Tuning an antibody against RNA polymerase subunit omega

The target was the DNA-directed RNA polymerase subunit omega from the PVC group.

Target sequence: MIEALKSDEIVQKVGGRFRLTALIQKRLGEIIDGARPLVERNGMSDLEIVIEEIMQDKITINDGTGGDA

Starting antibody Fv, with heavy and light chains each numbered sequentially: VH: EVQLVESGGGLVQPGGSLRLSCAASGFTLTNYIMNWVRQAPGKGLEWVGEIMVEGDTETTHYAESVKGRFTISRDDSKNSLYLQMNSLKTEDTAVYYCAREVVVLSVLSGSSYYLDPWGQGTTVTVSS VL: DIVMTQTPLSLSVTPGQPASISCKSSQSLTARNGTTFLNWVLQKPGQSPQRLIYEASKRASGVPDRFSGSGSGTDFTLKISRVEAEDVGVYYCMQLKGLPTFGQGTKLEIK

Here is the predicted structure of the unmutated complex.
């Protein structure tokens, strides 16, 4: 079980549970297709990697304005 | 304004050592994958290595041509990245750049992956 | 490692004429969600590399609209609709799906 998904911290980082789910799905698909992780695997599943990437602020979230940070 | 400034290049004999620095400003270095890229005289760009910071630990990866001889490290208090180069060879002669890797996700648009900024570069010459 | 292959390696173009550069990768750079990990980088004479095109087709800030990128999967193209003197330099394709790798570069000169 992924404890971070049960807390408000990750939801507040991304600005809502809908946004969190959408961002997880996008990044998870990339990891599954072989994109390299932004955190160390350490035996984690692909889903756990994506959660950790968000929690460690490795990903900039830019909603509705395009991808140029 | 985000910036990267490399320093520490110079002339060194084969077998020697040199340490390059990359000072970051306008962003927190540990939030990004940081890359070293080099360019030999008259040649194209060649990736050298990366550092990915996770709290008190880090993961590094290197190109085969430098593995075992080069080490990437950081000093968080100075917001700086280092490239320690040992057992230098003449083929290591190049301009060395650091570059920040950016990952941006968006619900409404595509994901963006790019290197920005690049530093100005520092020149390493390895010759007798 | 993902191998990136550029053609041609050199272009000489009359000002005002178009230019086209091809980049091929040894494996797909397009994820199932449509994300494309292909970038174009320009190095002007005497300068450090600078970001030009990201996600195969999106222009970086400040890049004129005469530059366009296209392609998906393993085949990508950079086009300049009308070459200007300031466009001289070396153009590299680069991927960020795996450990970064670059094409050989295409040197653009004015004829």

All structures and outcomes here were predicted by computer, and none has been tested in the lab.

The first step was heavy I33E, at a CDR-H1 isoleucine that rested against target Leu38. Its predicted effect on binding was detrimental, so the starting design remained the reference, the best design so far and the base for the next step. No reliable pose emerged, but a charged carboxylate was probably a poor partner for the greasy leucine.

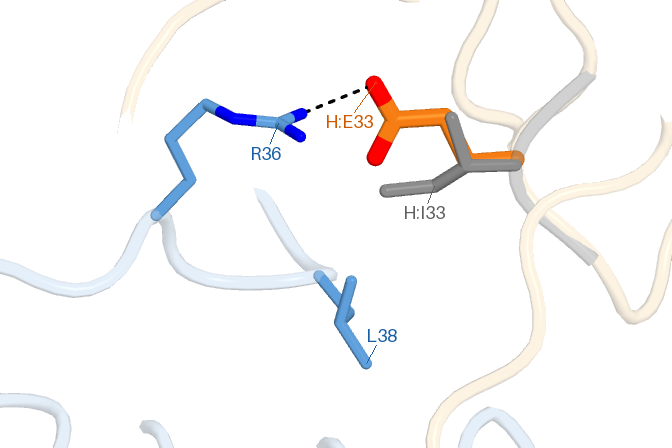
Heavy I33E near target Arg36 and Leu38, with the old side chain gray, the new one orange and the target's residues blue. These views use one predicted model apiece and draw its polar contacts as dashes; the discussion ignores those that don't recur across predictions.

Next came heavy S106H and S111E in CDR-H3. Heavy Ser106 had hydrogen-bonded to target Lys26 and Asn62, and heavy Ser111 to target Glu30. Following these mutations, the target was expected to be bound far worse than by the reference. The complex could not be modelled with confidence. Placing one glutamate beside another may have caused repulsion, though either mutation could have contributed.

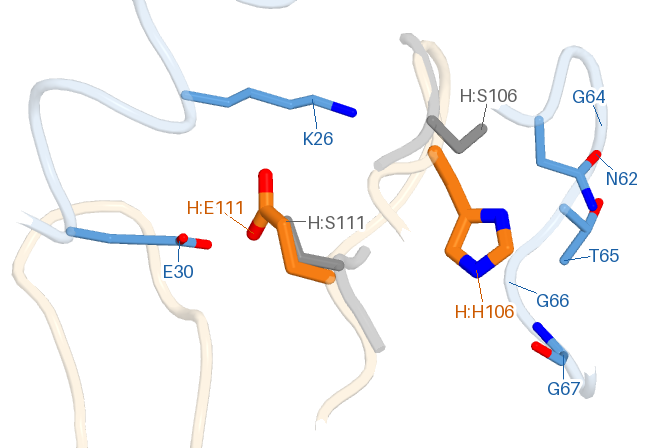
Heavy S106H and S111E with target Lys26, Glu30 and Asn62.

Heavy V104T was paired with light P100A. The valine had leaned on target Thr60 and Gly67, while the proline only grazed target Arg36. Relative to the reference, the pair was predicted to be neutral for binding and was not kept. The threonine, similar in shape to valine, still met target Thr60, and the alanine made no lasting contact.

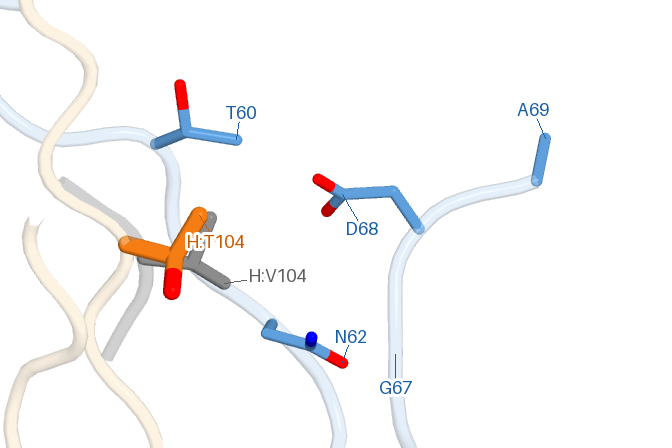
Heavy V104T with target Thr60, Asn62 and Gly67.

Heavy S106Q revisited the serine bonded to target Lys26 and Asn62, while light R32H replaced a CDR-L1 arginine salt-bridged to target Asp33. The change seemed to do little to predicted binding and was set aside. The glutamine reached target Gly64 and the backbone of Gly66, and the histidine hydrogen-bonded to target Asp33, so new polar contacts may have offset those lost.

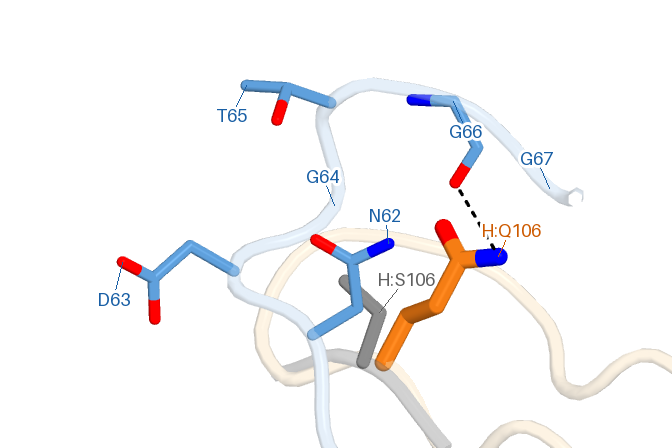
Heavy S106Q beside the target stretch from Asn62 to Gly67.

Heavy S111R, on its own, replaced the serine hydrogen-bonded to target Glu30. The computed verdict was that it hurt binding badly. There was no trustworthy pose to inspect. Arginine would complement the glutamate's charge, so its size was the likelier problem.

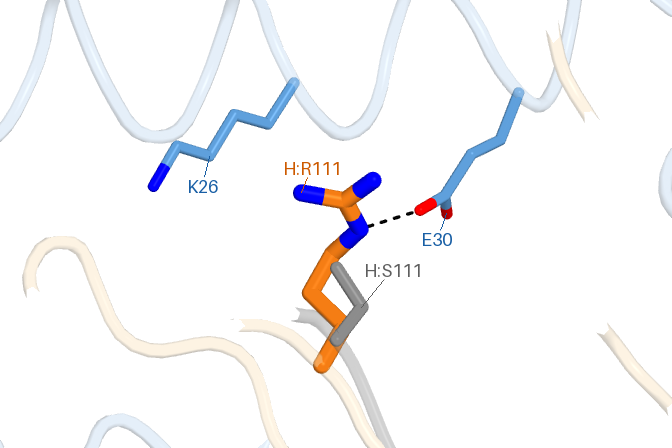
Heavy S111R with target Lys26 and Glu30.

The next step combined heavy M52R and light K97D. The CDR-H2 methionine had covered target Leu38 and Val39. The CDR-L3 lysine had lain along target Gly34 and Ala35, bonding to the backbones of target Asp33 and Arg36. The model suggested that the pair left affinity lower than before, and the pose was uncertain. Charge on a hydrophobic patch, or an acid near target Asp33, could each have been costly.

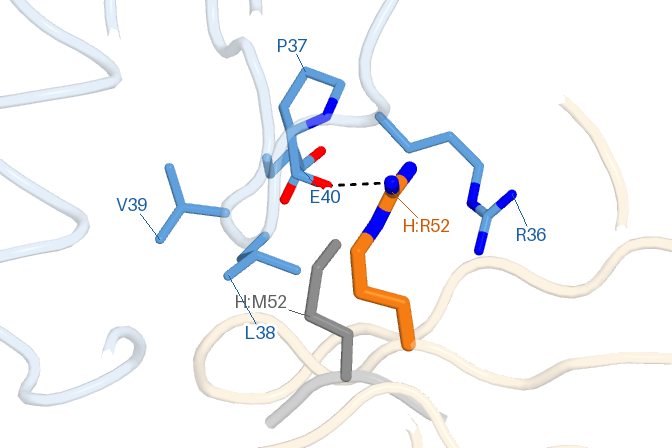
Heavy M52R beside the target loop from Arg36 to Glu40.

Heavy E101L and light N33V followed. The CDR-H3 glutamate had formed a salt bridge with target Arg36, and the CDR-L1 asparagine had hydrogen-bonded to target Glu30 and the backbone of Lys26. The predicted effect on binding was favorable, and this design became the reference. The leucine only brushed target Arg36 and Leu38, while the valine settled against target Gly29 and Glu30. Burying polar groups means stripping away their water, and the old bonds may not have repaid that cost. Neither mutation was tested alone.

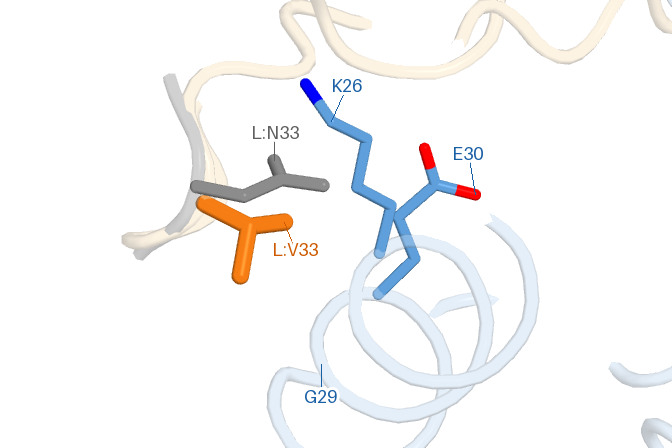
Light N33V with target Lys26, Gly29 and Glu30.

Heavy S111K and light T35L changed two small hydroxyl-bearing residues, both hydrogen-bonded to target Glu30. After this step, the target was predicted to be held far more weakly than by the reference. No dependable pose was found. The lysine may have been too long, as suspected for arginine, and the leucine could not replace the threonine's side-chain hydrogen bond.

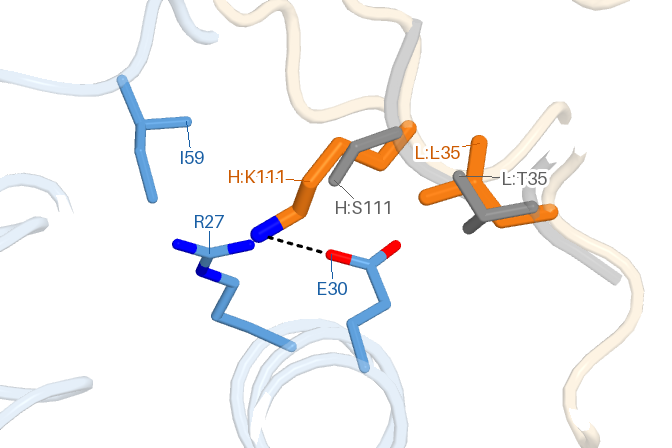
Heavy S111K and light T35L with target Arg27, Glu30 and Ile59.

Light G98L added a side chain in CDR-L3, where the glycine backbone had bonded to target Arg36. Compared with the reference, it was expected to benefit binding, and it was carried forward. The leucine merely skimmed target Gly34 and Arg36, while heavy Leu105 gained packing against target Ile61. These contacts did not clearly explain the gain, although replacing a flexible glycine might have steadied the loop.

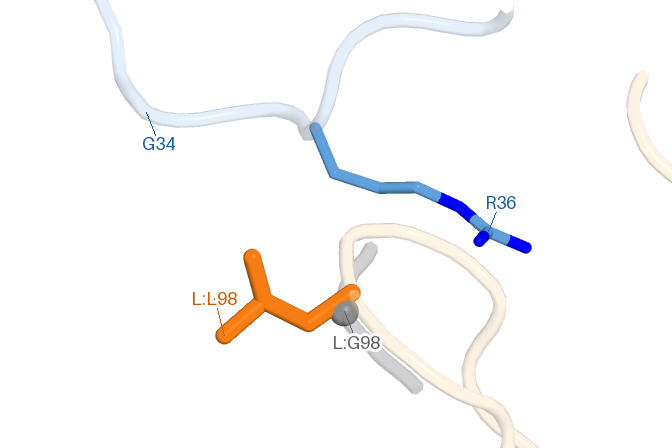
Light G98L with target Gly34 and Arg36.

Heavy I33Y and light R32N altered the isoleucine on target Leu38 and the arginine paired with target Asp33. In the prediction, this change seemed to hurt a great deal. The tyrosine still met target Leu38 and the asparagine hydrogen-bonded to target Asp33, but heavy Tyr113 and light Ala31 lost their hold on target Glu30. Losing the salt bridge had been tolerated earlier, which made the bulky tyrosine the stronger suspect, though an unproven one.

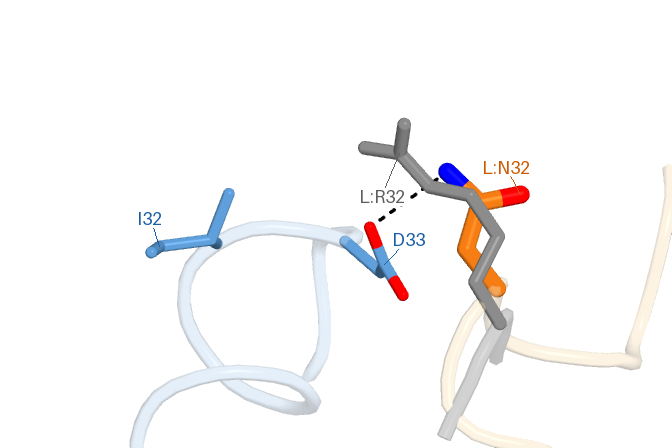
Light R32N with target Ile32 and Asp33.

Heavy V53D was then tried with heavy S111Y. The valine's backbone had bonded to target Lys58, and the serine to target Glu30. The model's reading was that the pair hurt binding. The aspartate formed a salt bridge with target Lys58, and the tyrosine pressed against target Arg27, Glu30 and Ile59. However, heavy Thr30, Leu105 and Val107 lost contacts with target Lys58, Arg27 and Ala22, respectively. The new side chains may have made their contacts at their neighbors' expense.

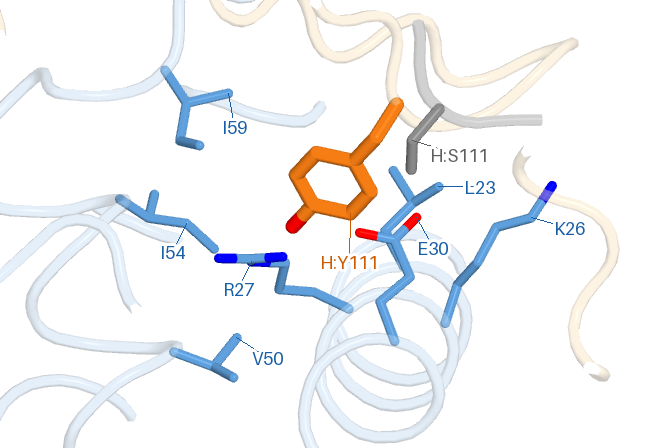
Heavy S111Y with target Arg27, Glu30 and Ile59.

Heavy S111G and Y113H came next. Both old residues had hydrogen-bonded to target Glu30, and the tyrosine had also packed against it and bonded to target Arg27. The model suggested that affinity ended up higher than before, making this the new reference. The glycine hardly touched target Glu30, while the histidine kept a hydrogen bond to it. Relief of crowding would fit the poor showing of every larger residue at heavy position 111, but the credit could not be divided between the two mutations.

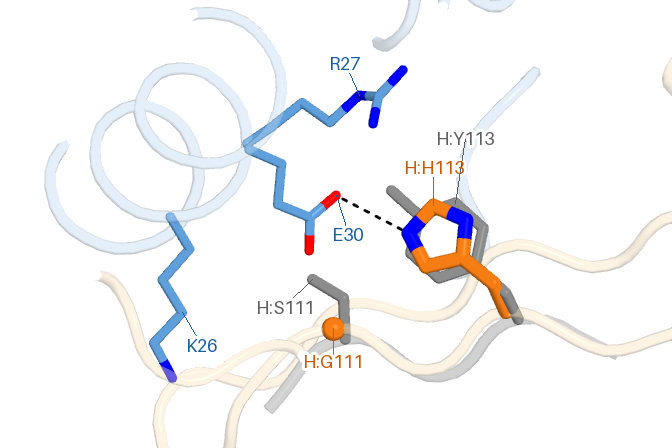
Heavy Y113H and S111G with target Lys26, Arg27 and Glu30.

Heavy E54S shortened a CDR-H2 glutamate that lay against target Val39, Glu40 and Gln56. Its computed effect on binding was neutral, and the reference stood. The serine still touched target Val39 and Glu40 and preserved a hydrogen bond to the latter's backbone. Heavy Gly55 and Thr57 gained bonds to target Gln56 and Glu40, respectively, perhaps making up for the shorter reach.

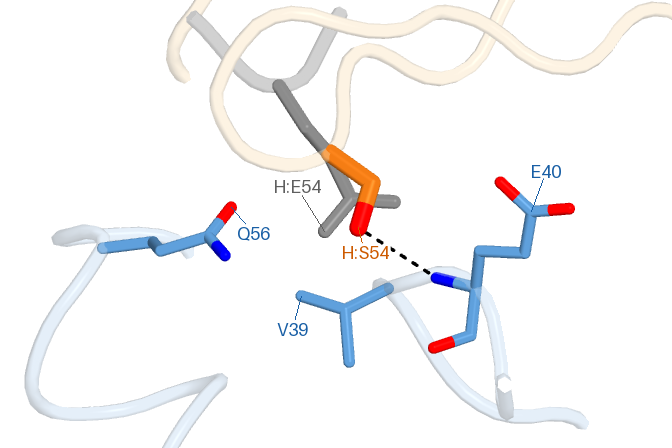
Heavy E54S with target Val39, Glu40 and Gln56.

Heavy V103P was combined with light L98F. The valine had packed against target Leu38 and paired backbone to backbone with target Thr60, while the leucine had lightly touched target Gly34 and Arg36. Following these mutations, the target was expected to be bound worse than by the reference. The pose shifted, leaving the proline with only glancing contacts from target Asp57 to Thr60, while the phenylalanine's backbone bonded to target Arg36. Proline lacks an amide hydrogen and constrains the chain, so it plausibly disrupted the backbone pairing.

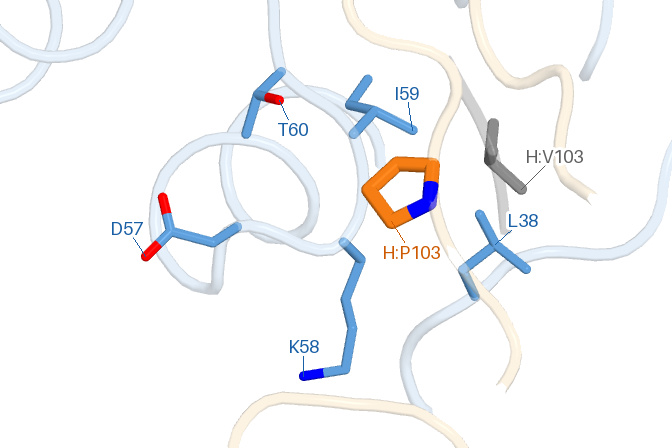
Heavy V103P with target Leu38 and Asp57 through Thr60.

Heavy S109D and Y114Q changed a serine whose backbone bonded to target Lys26 and a tyrosine that just reached target Asp68. Against the reference, the pair was predicted to be neutral for binding and was dropped. The aspartate kept the backbone bond and added contacts with target Thr65 and Gly66, while the glutamine stayed peripheral. Extra contacts with this glycine-rich, probably mobile tail may have been worth little.

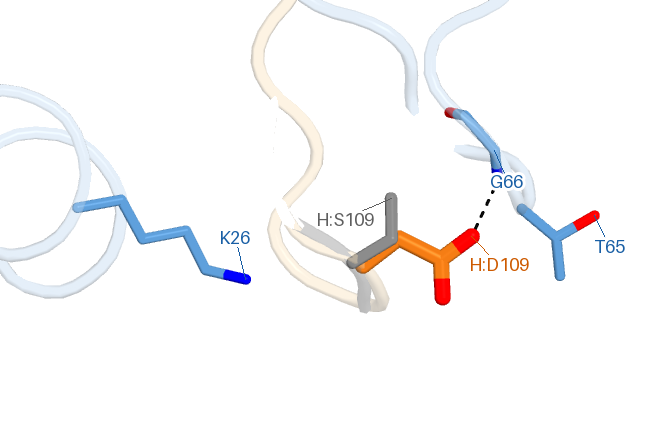
Heavy S109D with target Lys26, Thr65 and Gly66.

Heavy E54S returned alongside light R32S, replacing the glutamate on target Val39, Glu40 and Gln56 and the arginine on target Asp33. The change seemed to do nothing appreciable to modelled binding, so neither was kept. Heavy Ser54 behaved much as before, and light Ser32 hydrogen-bonded to target Asp33, again suggesting that the salt bridge was dispensable.

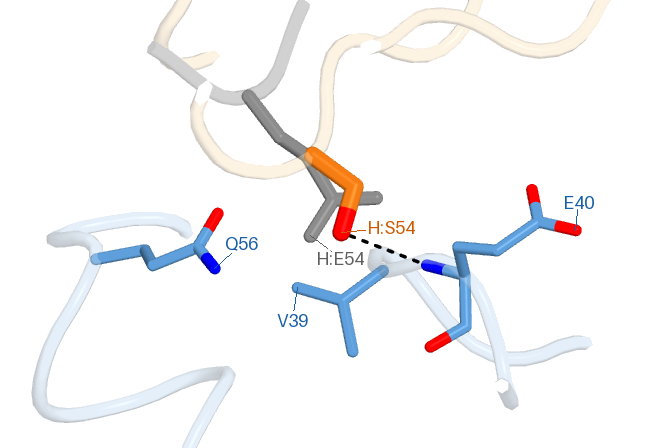
Heavy E54S beside target Val39, Glu40 and Gln56.

Heavy H113K and light Y54E replaced the histidine bonded to target Glu30 and a framework tyrosine bonded to the backbone of target Asp68. The computed assessment was that they hurt binding. The lysine formed a salt bridge with target Glu30 but sat close to the positive target Arg27. The new glutamate found no steady partner, and light Arg51 lost its salt bridge to target Asp68. Heavy Val107 and Ser109 also lost backbone bonds to target Lys26. Repulsion at either mutated site could have contributed.

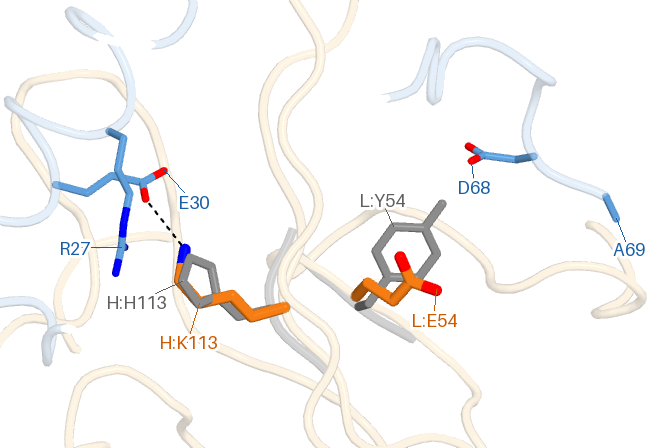
Heavy H113K and light Y54E with target Arg27, Glu30, Asp68 and Ala69.

Light Y54T and S61Y changed that same tyrosine and a CDR-L2 serine in faint contact with target Asp68. The model suggested that affinity stayed about where it was, and the reference was unchanged. The threonine only grazed target Asp68 and the new tyrosine made no stable contact, implying that the original hydrogen bond mattered little.

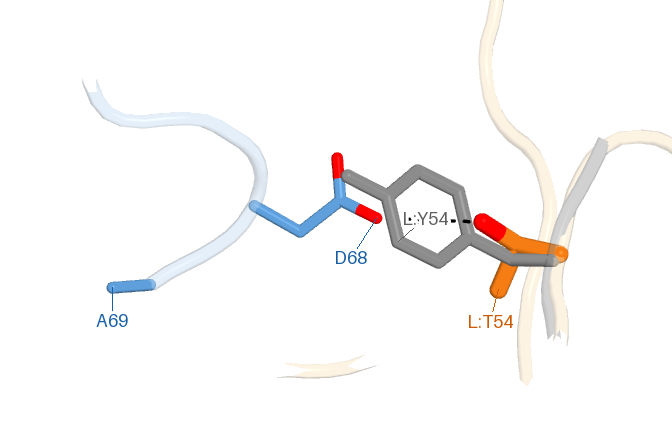
Light Y54T with target Asp68 and Ala69.

The best design overall carried heavy E101L, S111G and Y113H with light N33V and G98L. It was predicted to bind far better than the start, with a confidently modelled interface.

Its sequence: VH: EVQLVESGGGLVQPGGSLRLSCAASGFTLTNYIMNWVRQAPGKGLEWVGEIMVEGDTETTHYAESVKGRFTISRDDSKNSLYLQMNSLKTEDTAVYYCARLVVVLSVLSGGSHYLDPWGQGTTVTVSS VL: DIVMTQTPLSLSVTPGQPASISCKSSQSLTARVGTTFLNWVLQKPGQSPQRLIYEASKRASGVPDRFSGSGSGTDFTLKISRVEAEDVGVYYCMQLKLLPTFGQGTKLEIK

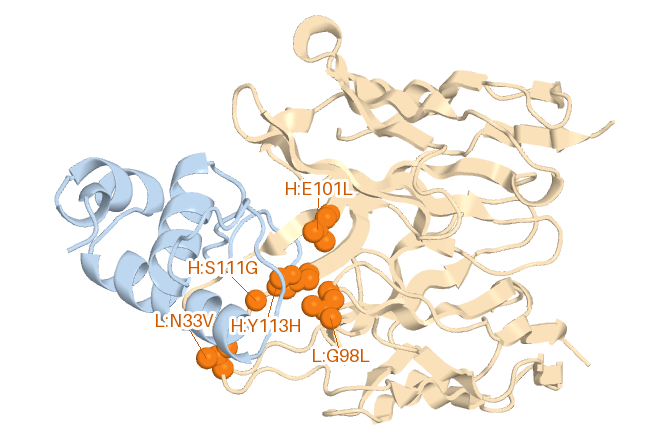
The whole final complex, with the target pale blue, the binder pale orange and the side chains that differ from the start as orange spheres.

Taken together, the predictions favored a binder whose CDR-H3 paired its backbone with target Thr60 and Asn62 through heavy Val103 and Leu105, and laid heavy Leu105 and Val107 against the helix around target Leu23. Hydrophobic heavy Ile33, Met52 and Val103 surrounded target Leu38, while heavy Glu50 and the backbone of light Lys97 held target Arg36. Leucine was favored at light 98, as was the nonpolar pair of heavy Leu101 and light Val33. Around target Glu30, the preferred arrangement was a tiny residue at heavy 111 with compact hydrogen-bonding partners, heavy His113 and light Thr35.

Designs fared worse in the predictions when they included anything larger than serine at heavy 111, charge or extra bulk beside target Leu38, proline at heavy 103, or lysine near target Arg27, although much of that evidence came from paired mutations. Light 32, heavy 54 and several positions facing the target's tail tolerated other polar residues, but with no predicted gain.